# Reading a nanobody interface on TsaE

The surface this nanobody covers on TsaE, a bacterial tRNA threonylcarbamoyladenosine biosynthesis protein, is built around a helix near the target's N-terminus. A strand, parts of other helices and a loop near the C-terminus complete the site.

The target sequence: MTYETCIEIPFLSRCHQSTEGIGILVGSCLLETLAQGNRGSLVVGLIGPLGAGKTVLTCALSVALGVDRASIASPTFVLERNYLGKEPVRHFDLYRIEDPRQLVEMGFEEELDKRGVTVIEWAERSGRFLEMYERIEVHFEVLGEEVRRIVLRDFYQPSIIARCFGVETGVSSH

The starting nanobody, a VHH of 114 residues: DVQLQESGGGLVQAGGSLRLSCAASGSTLGIYEMGWWRQAPGKEREFVARILMEQLTKLADSVKGRFTISIDSAENTLALQMNRLKPEDTAVYYCFAKGYREYWGQGTQVTVSS

Co-folded model of the target and the binder:
């Protein structure tokens, strides 16, 4: 089964601080969702070019989940780092993944089932692997030196983001 | 740290209008929400309106259609336009911001007379 229907919420970020604000907002929403007890595992994939703000957003999201900022470091060379916030946080960076089948061989499916939040930088390197999971995707488009378009795509049913933001729960199949 | 200062409160006749402003100063790092809460005498503080990322607004049911929330990015101020005011809107109005921490203003009095 693949999860291809989502709710999209676009943001215009005019500076580093706005991108950080989006990260805190999403992280706060995830923490609230875990506290409600209906879901135990949440997945966030970050998609976009180098320098788009994925690490800024990951850091802000992790701190909002209660992770100590000093413990956060890029897992680009080690693939994965684990942090302890109010819930476990697994931070993956798929930059070096050349073949999505490597994820199956590494047991990545088991990591996505663990309680807590899994944050995946360079999620587009997973190919179609993540389509089999409910997830939030964060898409970054560079519009200028500090300007980004950041689109949240929420493939959870019911939508986590729509509930947290108080927006209509309509579903886009396209 | 963010400092919030409200202005624009006062006395107004029922049916009238007021515009509240909230100036934010200091570090606005990571602020994702700004809004207004109010507290009438003898009552608990209640939600009025908020805006997420300068973009997504929400208003309390009791003020929908009468109040409008907006941000002036050039002046870094939050505004609450209050129209068709009722005596029930009488309260101290507090500016609110949220990021890594919550920040509150000192409040401004709005009094709506019959």
């Amino acid at each position: 089964m693949t999860y291809e229907t989502c709710i999209e919420i676009p943001f215009l970020s005019r500076c580093h601080q706005s991108t950080e604000g989006i990260g805190i907002l999403v992280g706060s929403c995830l923490l609230e969702t875990l506290a409600q007890g209906n879901r135990g595992s949440l997945v966030v994939g970050l998609i976009g070019p180098l320098g788009a703000g994925k690490t800024v957003l990951t850091c802000a999201l992790s701190v909002a989940l209660g992770v100590d900022r000093a413990s956060i470091a890029s897992p680009t060379f080690v693939l994965e780092r684990n942090y302890l916030g109010k819930e476990p946080v697994r931070h993956f960076d798929l930059y070096r993944i050349e073949d999505p089948r490597q994820l199956v061989e590494m047991g990545f499916e088991e990591e996505l089932d663990k309680r807590g939040v899994t944050v995946i930088e360079w999620a587009e390197r997973s190919g179609r692997f993540l389509e089999m999971y409910e997830r939030i995707e964060v898409h970054f488009e560079v519009l200028g030196e500090e300007v980004r378009r950041i689109v949240l795509r929420d493939f959870y049913q019911p939508s986590i983001i729509a509930r947290c933001f108080g927006v209509e729960t309509g579903v886009s199949s396209h | 740290d963010v400092q919030l200062q409200e202005s624009g409160g006062g006395l107004v006749q029922a049916g009238g209008s007021l515009r509240l402003s909230c100036a934010a100063s200091g570090s606005t790092l990571g602020i994702y929400e700004m809004g207004w809460w109010r507290q009438a005498p003898g009552k608990e503080r209640e939600f009025v309106a908020r805006i997420l990322m300068e973009q997504l607004t929400k208003l309390a049911d009791s003020v929908k259609g009468r109040f409008t929330i907006s941000i002036d990015s050039a002046e870094n101020t939050l505004a609450l336009q209050m129209n068709r005011l009722k005596p029930e809107d009488t309260a101290v109005y507090y500016c609110f911001a949220k990021g890594y921490r919550e920040y509150w203003g000192q409040g401004t009095q709005v009094t709506v007379s019959s």

Numbering runs sequentially along each chain, without an antibody scheme. All structures and outcomes here come from computational prediction, not from measurement.

At the start, the binder's CDR1 lies along the target helix running through Gln17, Glu20, Gly21, Ile24 and Leu25. CDR2 spans the target's Phe11 and Phe165, and CDR3 places the binder's Tyr100 beside target Glu20. Each variant is made from the current lead, the best design so far, and compared with it.

## 1. Y32D/L56F

We begin with Y32D/L56F, which is predicted to bind much more weakly. In the lead, binder Tyr32 covers the target's Gly21, Ile24 and Leu25, while binder Leu56 rests on target Phe11. The variant cannot be placed reliably on the target. A charge against a nonpolar patch could be responsible, as could the bulkier ring at 56.

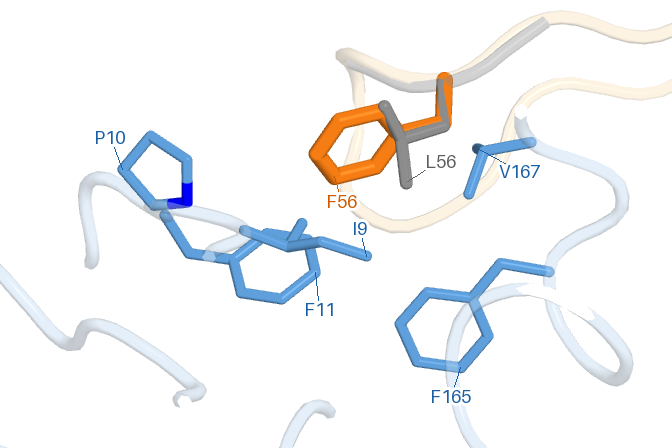
L56F, laid onto the earlier design's pose near target Phe11 and Phe165, with the old side chain gray, the new one orange and target residues blue. Each close-up shows one of several predicted models, with close polar atoms joined by dashes; the text follows the consensus of the predictions, so the two can differ.

## 2. E54D/G99I

E54D/G99I is expected to reduce affinity. Neither acid at binder position 54 makes a lasting contact, and position 99 only grazes target Ile24, as glycine or isoleucine. Elsewhere, binder Met53 gains target Leu25, but binder Leu29 loses target Glu20, and binder Tyr100 loses a hydrogen bond to target Arg69. Replacing a flexible glycine may disturb CDR3, though the pair leaves this unproven.

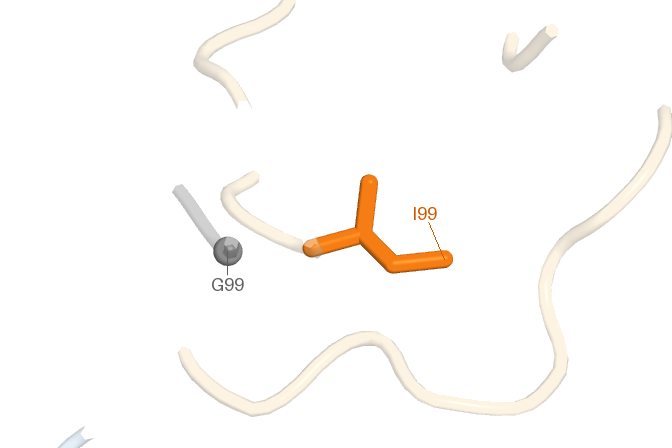
G99I, with no target residue close enough to be drawn.

## 3. Y100F

Y100F on its own is computed to be strongly unfavorable. Binder Tyr100 packs against the target's Glu20, Ile24 and Val63 and hydrogen-bonds to Glu20 and Arg69. Phenylalanine keeps the ring, yet the modelled pose becomes uncertain. Since only the hydroxyl is missing, we can infer that this polar group helps anchor the binder.

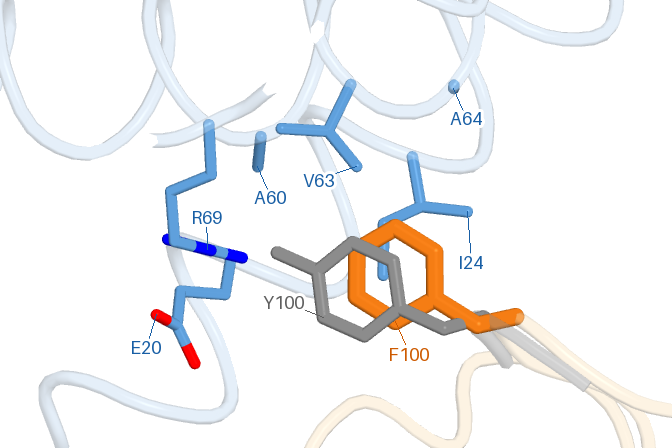
Y100F near target Glu20, Ile24, Val63 and Arg69.

## 4. T28Y/Q55I

With T28Y/Q55I, predicted binding is far weaker. Binder Thr28 has no regular partner, whereas binder Gln55 lies against target Phe11 and hydrogen-bonds to the backbone of target Pro10. No dependable pose emerges for the variant. An isoleucine side chain cannot make that bond, although the new tyrosine may share the blame.

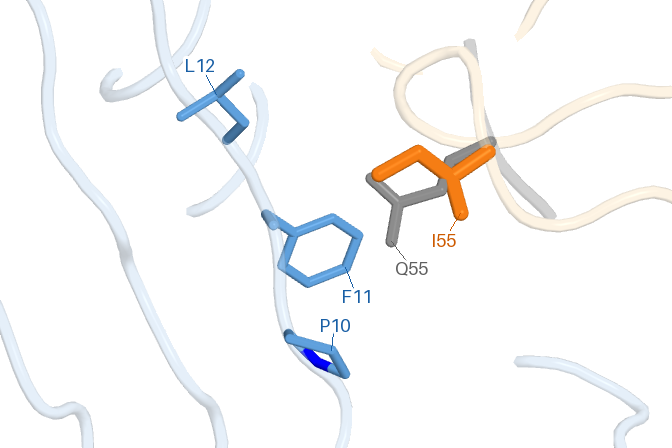
Q55I beside target Pro10, Phe11 and Leu12.

## 5. L29I/G30S

L29I/G30S is expected to enhance affinity. Binder Leu29 rests on the target's Gln17 and Glu20, while isoleucine only brushes Gln17. Next door, serine turns glycine's glancing contacts into packing and a hydrogen bond with target Glu20, and binder Tyr100 also gains target Ala60. A small hydroxyl group suits a carboxylate and plausibly helps, but neither replacement is tested alone. Both enter the current lead.

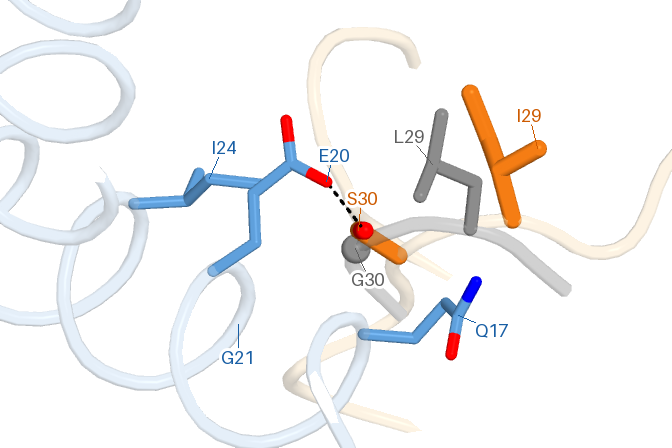
L29I and G30S along target Gln17, Glu20, Gly21 and Ile24.

## 6. Q55E

Q55E is predicted to bind far more weakly. The binder's glutamine hydrogen-bonds to the backbone of target Pro10 and packs against Phe11. Glutamate gives up both contacts and bonds to the backbone of target Leu12 instead. The two side chains are nearly the same shape, so the likely explanation is chemical: an amide can donate a hydrogen bond to a backbone carbonyl, and a carboxylate cannot.

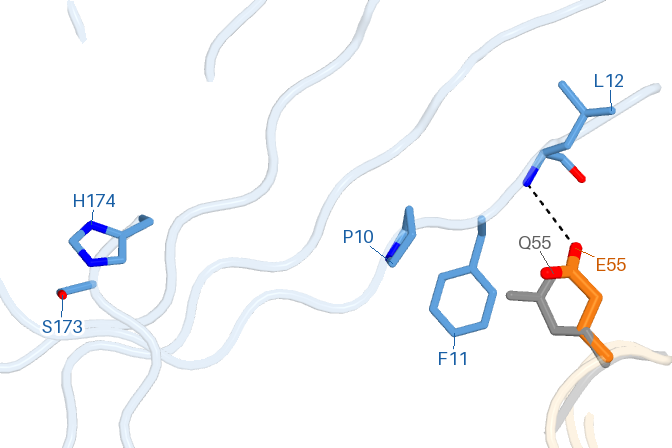
Q55E near target Pro10, Phe11 and Leu12.

## 7. L52N/Y100L

For L52N/Y100L, the computed effect is highly unfavorable. Binder Leu52 bridges the target's Leu25 and Phe165, and binder Tyr100 ties together target Glu20, Ile24, Ala60, Val63 and Arg69. The variant's placement is unclear. Asparagine brings a polar group to an oily patch, and leucine lacks tyrosine's ring and hydroxyl, so either could account for the loss.

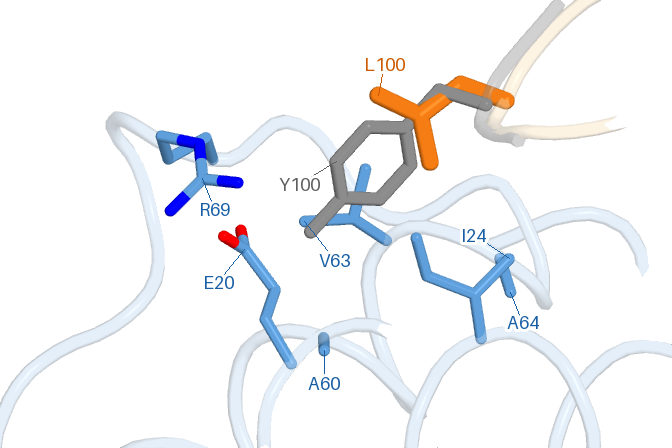
Y100L, laid onto the earlier design's pose near target Glu20, Ile24, Ala60 and Val63.

## 8. S30I/Y32L

S30I/Y32L is expected to reduce affinity sharply, and it yields no trustworthy pose. Isoleucine cannot reproduce the hydrogen bond from binder Ser30 to target Glu20. Leucine at binder position 32 stays hydrophobic, but may cover the target's Gly21, Ile24 and Leu25 less well than a flat ring.

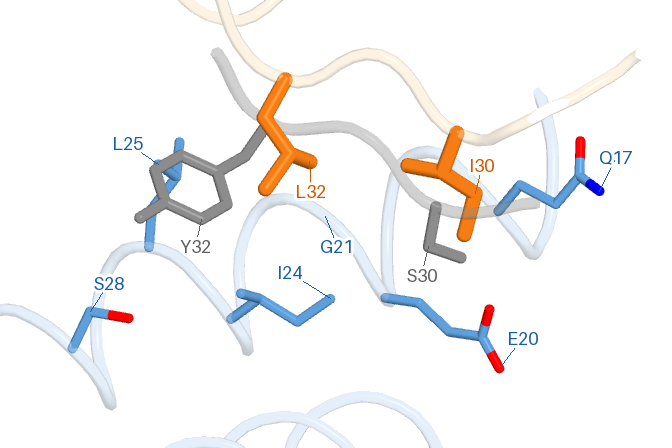
S30I and Y32L facing target Glu20, Gly21, Ile24 and Leu25.

## 9. S30E/Y32L

S30E/Y32L is also predicted to bind much more weakly, again without a settled pose. Glutamate at binder position 30 would put a negative charge beside target Glu20, where serine offers a hydrogen bond. This variant and the previous one both lose Ser30 and Tyr32, so we cannot tell which matters more.

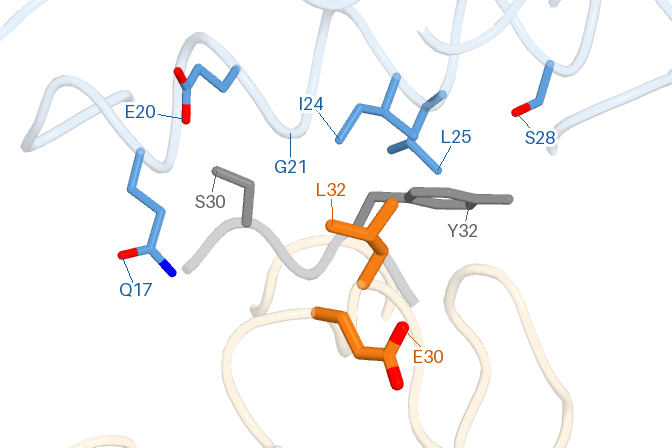
S30E and Y32L near target Gln17, Glu20, Gly21 and Ile24.

## 10. Y32F/Q55R

Y32F/Q55R is computed to be very unfavorable, with the binder's position left in doubt. Phenylalanine preserves the ring that faces target Gly21, Ile24 and Leu25. Arginine can donate hydrogen bonds, but it is charged and perhaps too long to meet the target's Pro10 backbone as glutamine does. With both changed, we learn nothing certain about the hydroxyl of binder Tyr32.

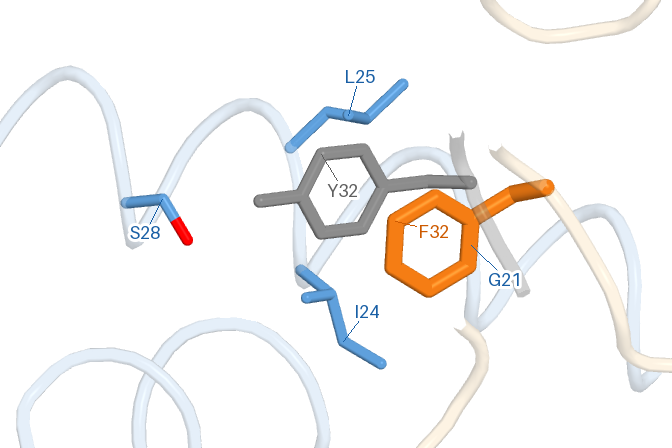
Y32F against target Gly21, Ile24, Leu25 and Ser28.

## 11. M53Q

The single replacement M53Q is expected to reduce affinity greatly. Binder Met53 nestles among the target's Phe11, Ser18, Gly21 and Ile22. Glutamine keeps Phe11 and Ile22 and hydrogen-bonds to the Ser18 backbone, but no longer packs on Gly21. Binder Leu56 also loses a contact with target Phe165. Apparently the new bond does not repay the cost of putting an amide into this largely nonpolar site.

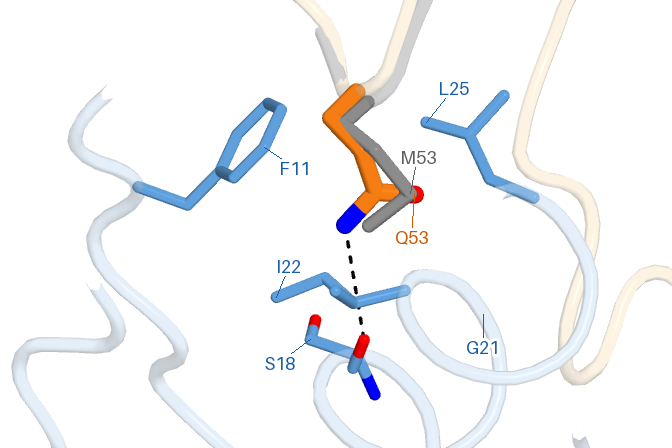
M53Q among target Phe11, Ser18, Gly21 and Ile22.

## 12. I31L/L56I

I31L/L56I is predicted to bind more tightly. Binder position 31 goes from no lasting contact to a light touch on target Gly21. At binder position 56, leucine meets the target's Ile9, Phe11 and Phe165, and isoleucine meets Phe11, Phe165 and Val167. Binder Ser30 also gains packing against target Gln17. Different branching may fit these surfaces better, though the credit cannot be divided. Both replacements are carried forward.

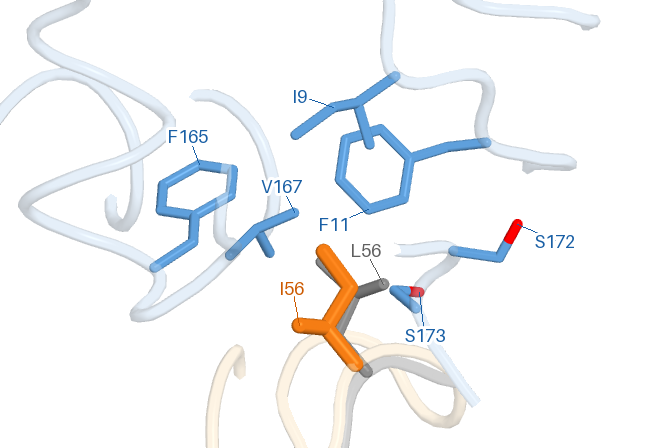
L56I beside target Ile9, Phe11, Phe165 and Val167.

## 13. T57L

T57L is computed to be strongly unfavorable. Neither threonine nor leucine at this binder position holds a steady contact with the target. The losses appear over in CDR1, where binder Thr28 leaves target Gln17, and binder Ser30 loses its packing and hydrogen bond with target Glu20. A shift in how the binder sits is possible, but local contacts do not explain the result.

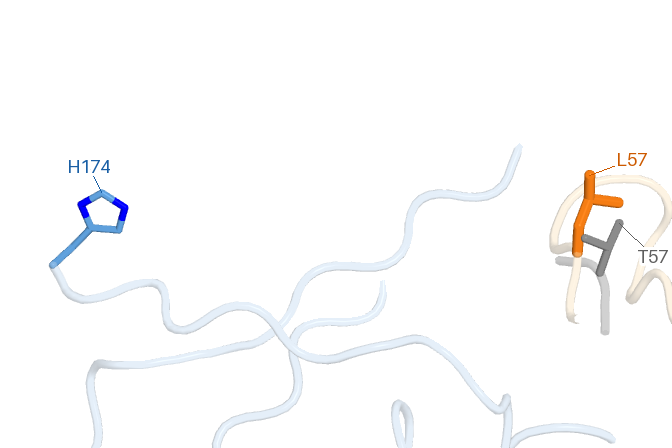
T57L near target His174.

## 14. I29G

I29G is expected to enhance affinity. Binder Ile29 has no consistent partner in the current lead, and glycine just skims the target's Gln17 and Ser18. Binder Thr28 and Ser30 even lose their contacts with Gln17, including a hydrogen bond to its backbone. The contacts therefore do not account for the gain, though glycine may let CDR1 relax. This variant becomes the current lead.

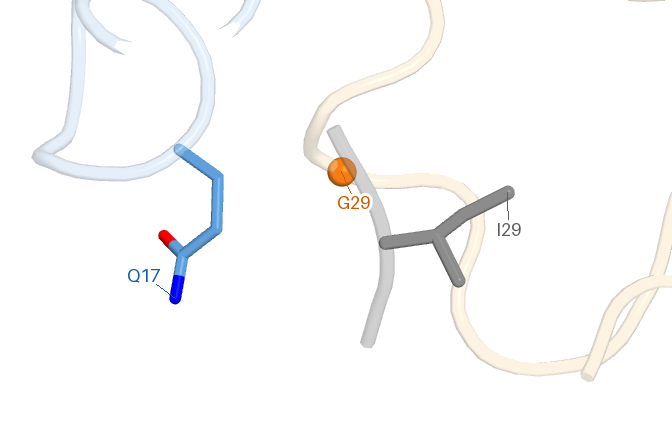
I29G next to target Gln17.

## 15. Y32I/L52V

Predicted binding is much weaker for Y32I/L52V. Isoleucine at binder position 32 touches the same target residues as tyrosine: Gly21, Ile24 and Leu25. Valine at binder position 52 keeps target Leu25 but falls short of Phe165. That missing bridge is a plausible cause, although isoleucine may also fit less snugly than the ring.

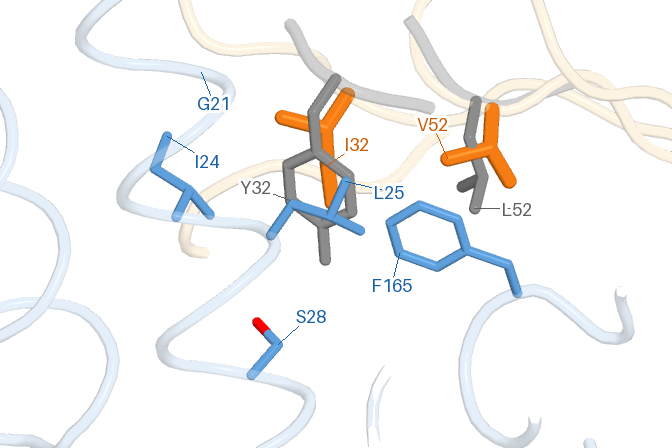
Y32I and L52V near target Gly21, Ile24, Leu25 and Phe165.

## 16. Y32N

Y32N is computed to be unfavorable. Like tyrosine, the binder's asparagine packs against target Gly21 and Leu25. It adds a hydrogen bond to the Gly21 backbone but loses Ile24. This lone replacement suggests that broad coverage of the helix is worth more than the added polar contact.

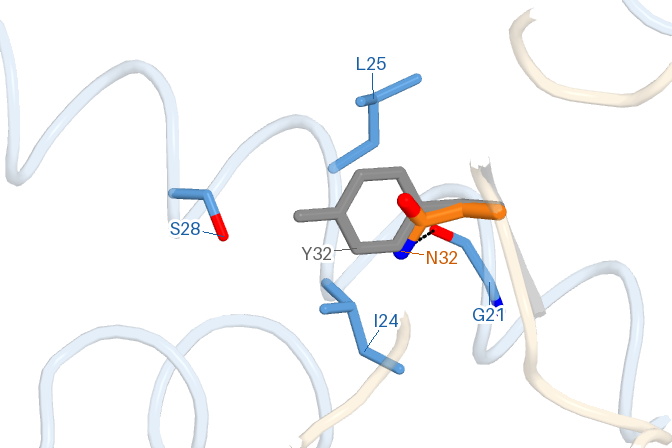
Y32N facing target Gly21, Ile24, Leu25 and Ser28.

## What the target asks of a binder

The best design overall is variant 14, which carries L29G/G30S/I31L/L56I relative to the start. It is predicted to bind far more tightly than the starting nanobody, and its interface is modelled with confidence.

Its sequence: DVQLQESGGGLVQAGGSLRLSCAASGSTGSLYEMGWWRQAPGKEREFVARILMEQITKLADSVKGRFTISIDSAENTLALQMNRLKPEDTAVYYCFAKGYREYWGQGTQVTVSS

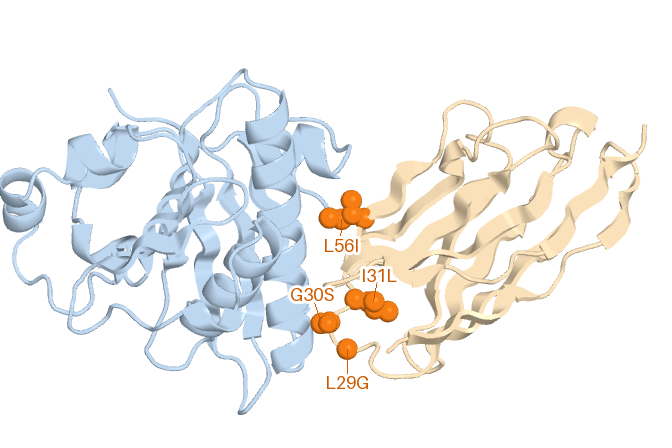
The whole final complex, with the target pale blue, the binder pale orange and side chains that differ from the start as orange spheres.

The predictions favor a hydrophobic center. Binder Tyr32 covers the target's Gly21, Ile24 and Leu25, and Met53 fits among target Phe11, Gly21 and Ile22. Binder Leu52 spans target Leu25 and Phe165, while Ile56 lies against target Ile9, Phe11 and Phe165. The evidence is clearest at 32 and 53, each changed alone.

Around that center, the predictions favor well-placed hydrogen-bond donors. Binder Tyr100 offers its hydroxyl to target Glu20 while packing on Ile24, Ala60 and Val63, and binder Gln55 offers a neutral amide to the target's Pro10 backbone. Binder Arg50 bonds to the backbone of target Phe165, although it is never varied. In CDR1, glycine is preferred over isoleucine at 29, while Ser30 and Leu31 are supported only as members of pairs.

The predictions argue against removing the binder's Tyr100 hydroxyl, putting an acid at 55, or trading nonpolar coverage for an amide at 32 or 53. Shortening Leu52 is suspect too, and Thr57 is best kept even though it has no steady contact with the target.